User: What surface does this nanobody cover on its target, the preprotein translocase subunit SecA from Bacillota?

Target: MSLLEQWNAILEGKGLTQAQSEEFWNAYLAHEKGIYEDILSQKVENGVDTITGTVKSFGEKYELEPMLAIGFIDGIHTSLKEEPSLEEMTEESELNFTIDFEKLFLNMHKAKATWLHQIPLWNDILTKEQMKAIKAEYVSSVTVRVENKVGRNDPCPCGSGKKYKKCCIDKE

Starting nanobody: QVQLQESGGGLVQAGGSLRLSCAASGNYFPPLNMGWYRQAPGKEREFVAGIDYGGLTYADSVKGRFTISRDNAKNTVYLQMNSLKPEDTAVYYCAAIDYYSRQTYWGQGTQVTVSS

Predicted complex (target, then binder):
């Protein structure tokens, strides 16, 4: 089983009771937050916006076994400037990722990860205007509108080619 | 993979109370950020209350009146609604957001009607 396959089994809850899953996730999320705090701190203090090294060395830095190091990389991969392929990664695989901090902030909102997007260091990385725009983008992306109303003179959604008022209006 | 079942909706007079329940089931046990949304006819679906690893969040319109809670043993989230107003009339939807995939799962909704 590849490292990513092992991680996906955790995400799918395979072989864990609900209590075991809760214990794992509570510990992992606390640890993951610490890693994000370090990443944000490095950005603020040293201008570092990259993840480099190997899967093994990344795991050693943050006290993660290789499978959990892949788990973290999986969690952040859609927030990188170029999304890597993870399927073939081993502990010897090289890492050279550049973090897109605006995308990271957006994805933390999409995940409803309040404990991550409320980290105070964000105020030293993004301007208030950037954060407001990103929050607005998130809200827009999840807003569900009641826009399935078909106007009386619109083409009927059944595909008949008739106007809605002459075909399916009574089926609303 | 996650299935949500709401219950507890109904008709209640203004000033009354109602408790909604949302049970999550399925073969998928990621950390789920759970919450309640509501939608009145002709309006957009709006956030009401949420619970995640970082704590509880409430819309301004319900603060002090609504309380969200969770029973992890039952994988169930509750919304205690007190001091109900006619403006609270809506279909209430349970939502679960998979932290890792960011995919949102929705329940079918439960009607809450507050009469004056």

Expert: It covers a largely helical surface, with aromatic and aliphatic side chains among polar ones. All structures and binding effects here are computed rather than measured. Numbering runs sequentially along each chain, not by an antibody scheme.

User: What does Y28W+N33S do in CDR1? Binder Tyr28 has no stable contact, while Asn33 rests on target Lys112 and hydrogen-bonds to the backbone there and at Ala111.

Expert: Predicted affinity is higher, making this the best design so far. Trp28 grazes target Gln18, and Ser33 stays against target Lys112 without the hydrogen bonds. These contacts don't explain the gain, and neither substitution can be credited alone.

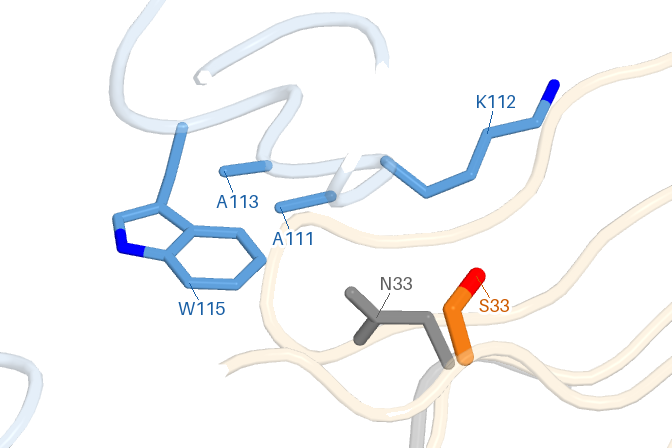
N33S near target Ala111, Lys112 and Trp115, with the old side chain gray, the new one orange and target residues blue. The close-ups each come from a single predicted structure, whose polar contacts are dashed; only those that persist from model to model count as bonds in the text.

User: What about G54I in CDR2, where the glycine just brushes target Thr114 and Trp115?

Expert: The mutant is predicted to bind far worse, with no reliable pose. A side chain branching so near the backbone may not suit this turn.

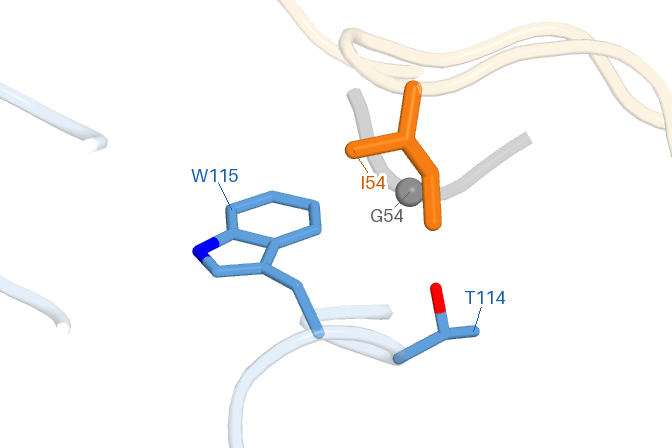
G54I beside target Thr114 and Trp115.

User: And W28H, replacing the tryptophan that grazes target Gln18?

Expert: Predicted affinity is essentially unchanged, so Trp28 stays. His28 finds no lasting contact, suggesting that the light touch adds little.

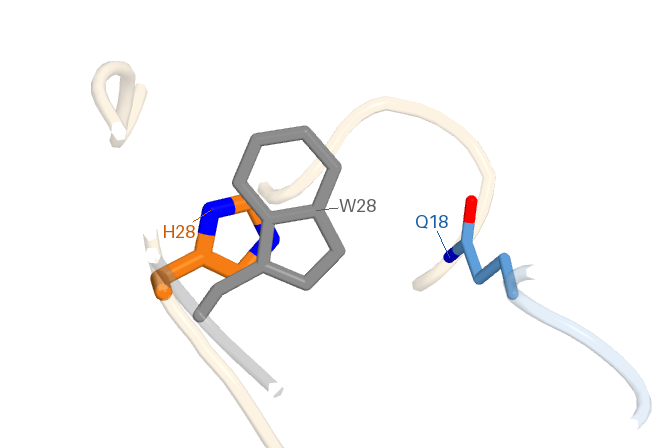
W28H beside target Gln18.

User: How does S33T+I97V+Y99E fare? Ser33 touches target Lys112. In CDR3, Ile97 meets target Ala111 and Lys112, while Tyr99 lies among target Leu29, Ala111, Ala113, Trp115 and Leu116 and hydrogen-bonds to Glu32.

Expert: The combination is computed to be very unfavorable, leaving no credible pose. Glu99 is the likeliest culprit, since it would put a negative charge in a greasy pocket beside target Glu32, but it isn't tested alone.

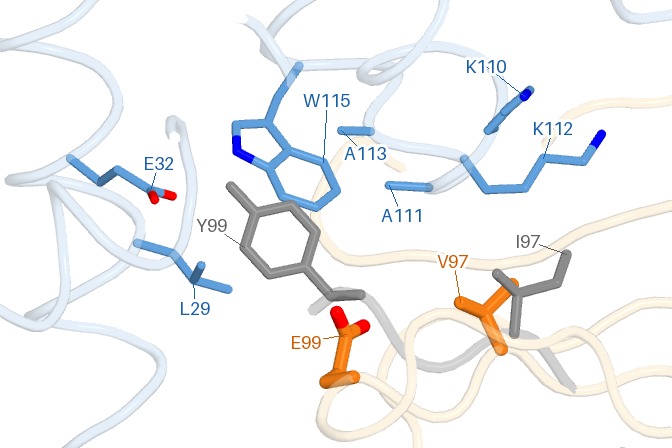
Y99E and I97V, laid onto the earlier pose, near target Leu29, Glu32, Ala111 and Trp115.

User: What happens with Y100F? This CDR3 tyrosine sits against target Trp7, Leu11, Trp25 and Gly75.

Expert: It is predicted to bind better and becomes the best design so far. Phe100 keeps target Trp7, Leu11 and Trp25, exchanging Gly75 for the target's Tyr28. This hydrophobic site probably prefers a ring without a hydroxyl to bury. Binder framework residues Tyr37, Gln39 and Arg45 also gain contacts with target Val142, Arg145 and Thr143, respectively.

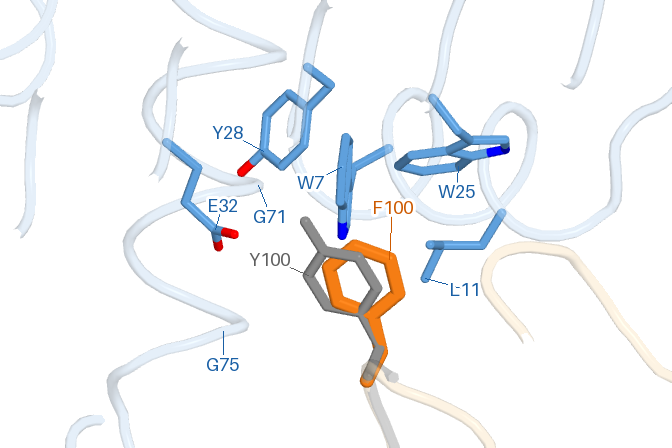
Y100F among target Trp7, Leu11, Trp25 and Tyr28.

User: And S33A+R102F? Ser33 touches target Lys112. CDR3's Arg102 lies along target Asn107, Lys110 and Ala111, hydrogen-bonding to Thr78 and the backbones of Gly75 and Asn107.

Expert: Predicted affinity holds about level, and neither substitution is kept. Ala33 and Phe102 preserve the packing, but the arginine's hydrogen bonds vanish and framework contacts rearrange. Packing may matter more than those bonds, unless the substitutions offset each other.

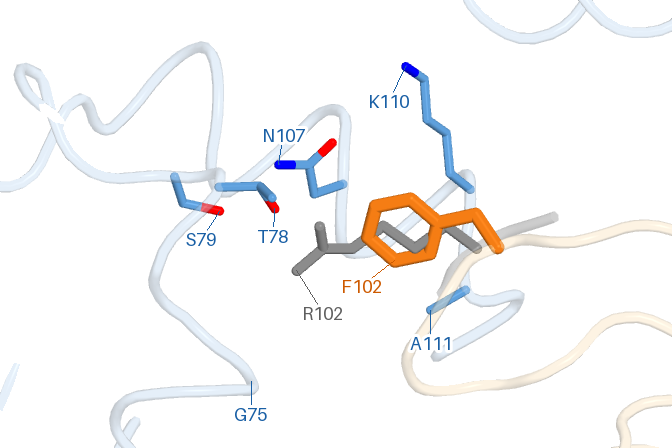
R102F near target Thr78, Asn107, Lys110 and Ala111.

User: What of Y53L+R102Y, changing that arginine along with CDR2's Tyr53, which rests on target Asn26, Leu29 and Trp115?

Expert: Here predicted affinity is lower. Leu53 loses target Asn26, while Tyr102 retains the packing and the bond to target Thr78, but not the backbone bonds. The pose shifts, shedding the recently gained framework contacts. Since the previous mutant tolerates a ring at 102, the shorter Leu53 may be responsible.

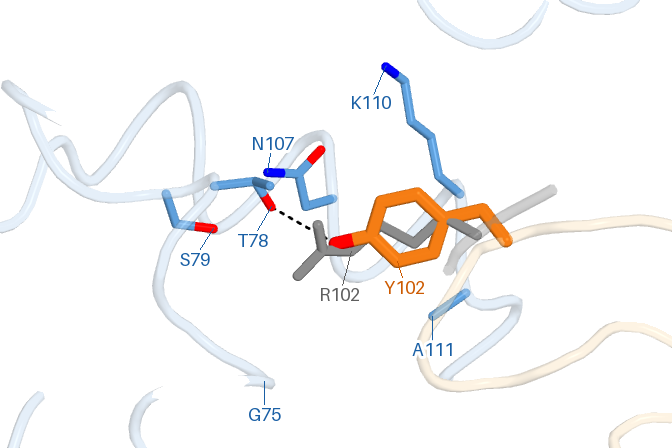
R102Y near target Gly75, Thr78, Asn107 and Lys110.

User: What does G54P+F100I do? Gly54 skims target Thr114 and Trp115, and Phe100 nestles among target Trp7, Leu11, Trp25 and Tyr28.

Expert: The mutant is predicted to bind much worse, and no dependable pose emerges. Proline could distort the turn, and isoleucine could underfill the aromatic site; this pairing can't separate the two.

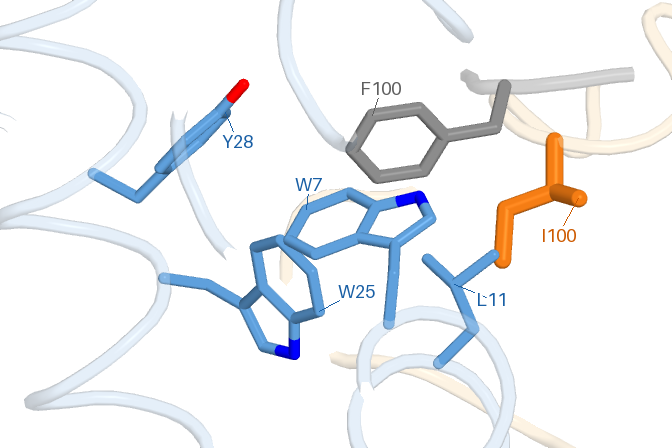
F100I, laid onto the earlier pose, among target Trp7, Leu11, Trp25 and Tyr28.

User: How about W28Y+P31W+Y105W? Trp28 grazes target Gln18, CDR1's Pro31 touches target Trp25 and Leu29, and CDR3's Tyr105 makes no persistent contact.

Expert: This is computed to be favorable, and all three carry into the best design so far. The restored binder Tyr28 hydrogen-bonds through its backbone to target Gln18 and leans on Glu22. Trp31 meets target Trp25, binder Pro30 gains target Glu22 and Asn26, and Trp105 stays off the interface. Although some contacts elsewhere go, CDR1 seems better seated, with no single substitution shown to be the cause.

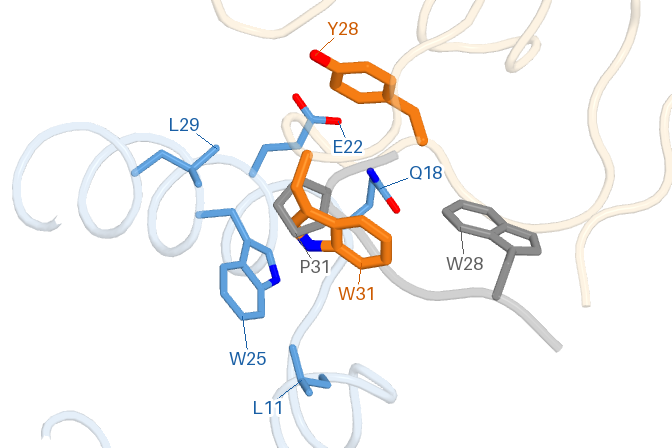
P31W and W28Y near target Gln18, Glu22, Trp25 and Leu29.

User: And Y28V+D52T? Binder Tyr28 holds target Gln18 and Glu22, while CDR2's Asp52 hydrogen-bonds to target Thr114 and touches Trp115.

Expert: Predicted affinity is far lower, with no trustworthy pose. Valine lacks the ring's reach and threonine lacks the carboxylate, so either loop, or both, might lose its hold.

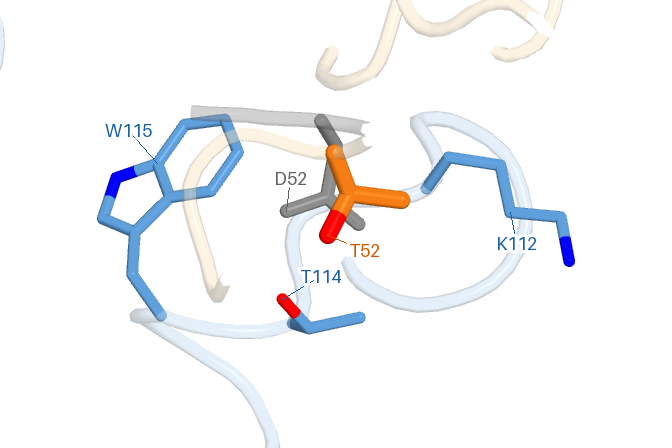
D52T, laid onto the earlier pose, near target Lys112, Thr114 and Trp115.

User: What about Y53F+G54W+I97V? Tyr53 now also hydrogen-bonds to target Asn26's backbone, Gly54 skims target Thr114 and Trp115, and Ile97 meets target Ala111 and Lys112.

Expert: Together they are predicted to bind worse. Phe53 keeps its packing and adds target Ala30, but loses the bond. Trp54 reaches target Lys33 and Trp115, so a large side chain can fit there, and Val97 keeps both partners. Binder Tyr28 loses its contacts, however, suggesting that the extra packing comes at CDR1's expense.

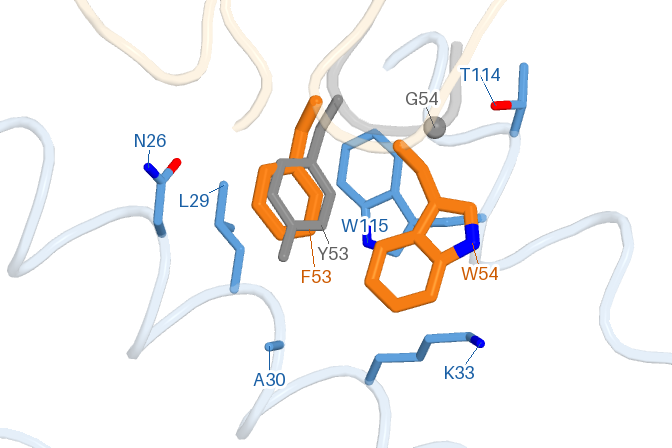
Y53F and G54W near target Asn26, Leu29, Lys33 and Trp115.

User: What does Y28N do alone, given the tyrosine's hold on target Gln18 and Glu22?

Expert: The substitution is computed to be unfavorable. Asn28 only brushes target Gln18, and binder Pro30 loses target Asn26. In this version of CDR1, the ring probably helps seat the loop.

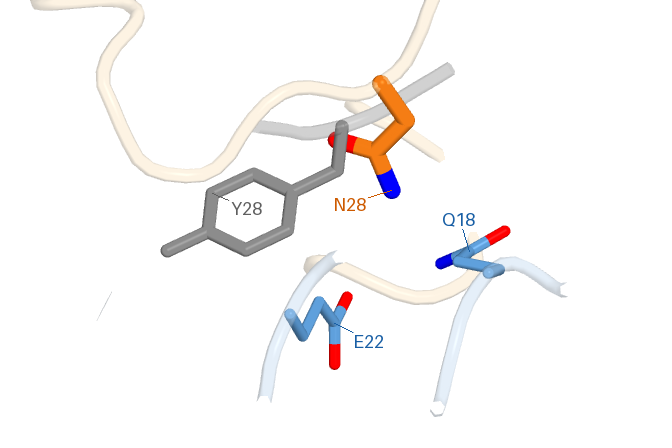
Y28N beside target Gln18 and Glu22.

User: And F100I by itself, replacing the ring among target Trp7, Leu11, Trp25 and Tyr28?

Expert: Predicted affinity is much lower. Ile100 retains only target Leu11, the pose moves, and CDR1 loses contacts. Hydrophobicity alone seems insufficient where a flat ring can meet several aromatic neighbors.

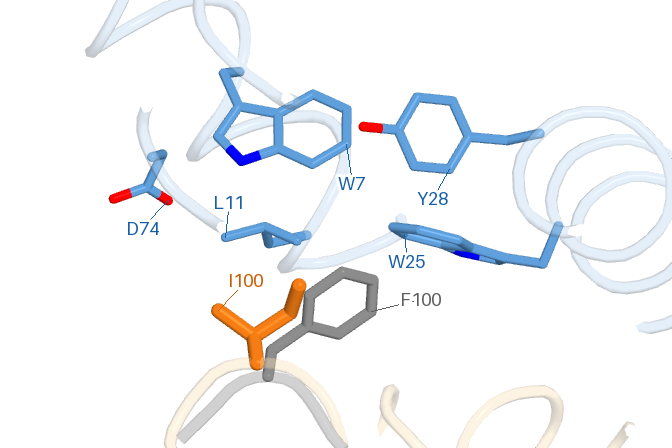
F100I among target Trp7, Leu11, Trp25 and Tyr28.

User: How does Y53R fare? The tyrosine bonds to target Asn26's backbone and covers Leu29 and Trp115.

Expert: It is predicted to bind worse. Arg53 still touches target Leu29 and Trp115 and bonds to Asn26, though no longer to its backbone, while binder Tyr28 loses target Glu22. A flexible, charged chain probably suits this hydrophobic patch less well.

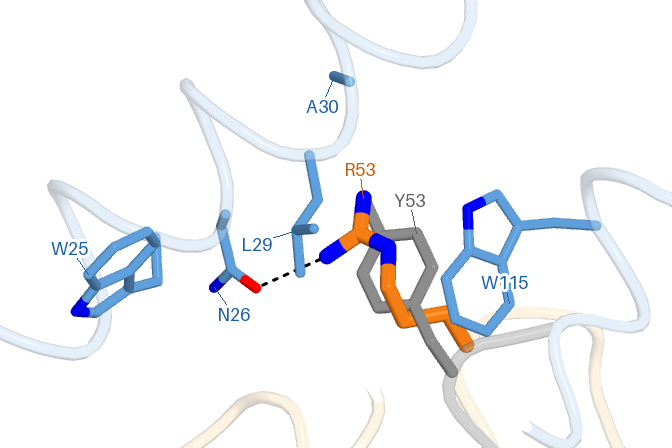
Y53R near target Asn26, Leu29 and Trp115.

User: What about Y28H+P30K+I97W? Binder Tyr28 holds target Gln18 and Glu22, Pro30 lies on target Glu22, Trp25 and Asn26, and Ile97 meets target Ala111 and Lys112.

Expert: This mutant is computed to be highly unfavorable. His28 and Lys30 make no stable contacts, Trp97 keeps only target Lys112, and the shifted pose takes binder Tyr53 off target Asn26. Losing proline's rigidity or crowding position 97 could each contribute.

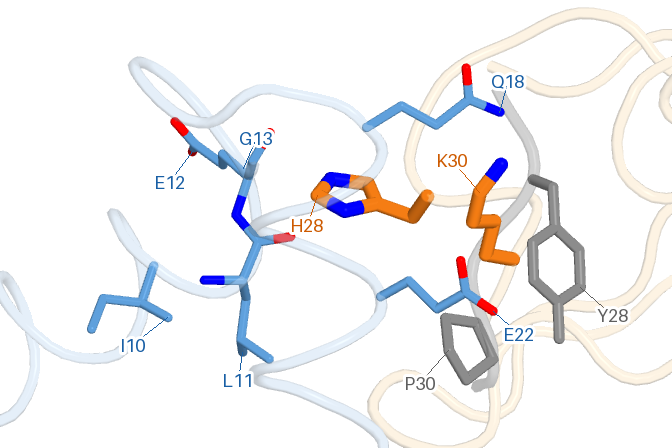
P30K and Y28H near target Leu11, Gln18 and Glu22, with the old binder laid onto the new pose.

User: And Y99W? The tyrosine hydrogen-bonds to target Glu32 amid Leu29, Ala111, Ala113, Trp115 and Leu116.

Expert: Predicted affinity is far lower. Trp99 keeps the bond and adds target Tyr36 and Met108, but loses Leu29. The pose shifts, and binder Tyr28 and Pro30 both leave target Glu22. The larger ring probably fits only by displacing the nanobody.

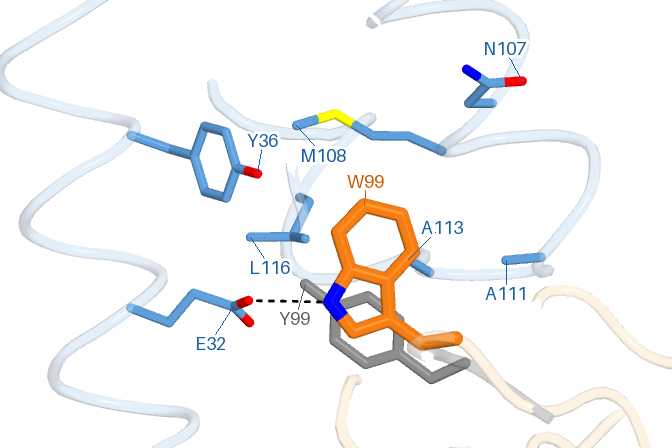
Y99W among target Glu32, Tyr36, Met108 and Trp115.

User: Which design is best overall?

Expert: The one carrying P31W+N33S+Y100F+Y105W, with Tyr28 restored. It is predicted to bind far better than the start, with a confidently modelled interface.

Final nanobody: QVQLQESGGGLVQAGGSLRLSCAASGNYFPWLSMGWYRQAPGKEREFVAGIDYGGLTYADSVKGRFTISRDNAKNTVYLQMNSLKPEDTAVYYCAAIDYFSRQTWWGQGTQVTVSS

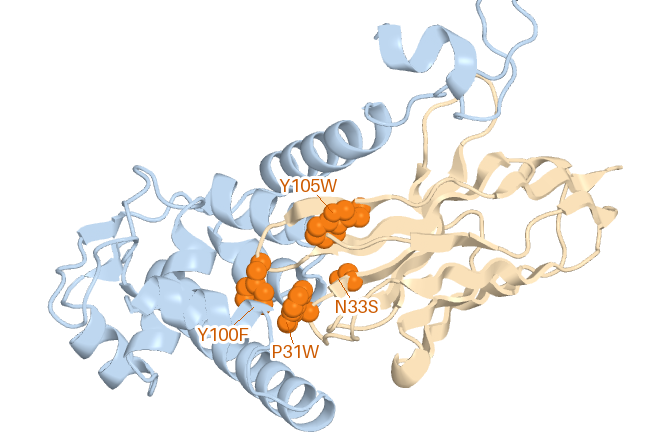
The final complex, target pale blue and binder pale orange, with side chains that differ from the start as orange spheres.

User: What does this target want from a binder?

Expert: The predictions favor closely fitted aromatic rings. In CDR3, that means phenylalanine at 100 against target Trp7, Leu11, Trp25 and Tyr28, and tyrosine at 99, bonding to target Glu32 from a hydrophobic pocket. In CDR2, they favor Tyr53 spanning target Asn26, Leu29 and Trp115, with glycine at 54. In CDR1, binder Tyr28, Pro30 and Trp31 together cover the target helix from Gln18 to Asn26.

Binder Asp52 at target Thr114 and Ile97 at target Ala111 and Lys112 add support, though neither is varied alone. Position 102 appears to accept arginine or phenylalanine along target Asn107, Lys110 and Ala111.

The predictions argue against isoleucine at 54 or 100, tryptophan at 99, arginine at 53, asparagine at 28 and probably an acid at 99. They also disfavor added bulk that gains local contacts while pulling CDR1 off its helix.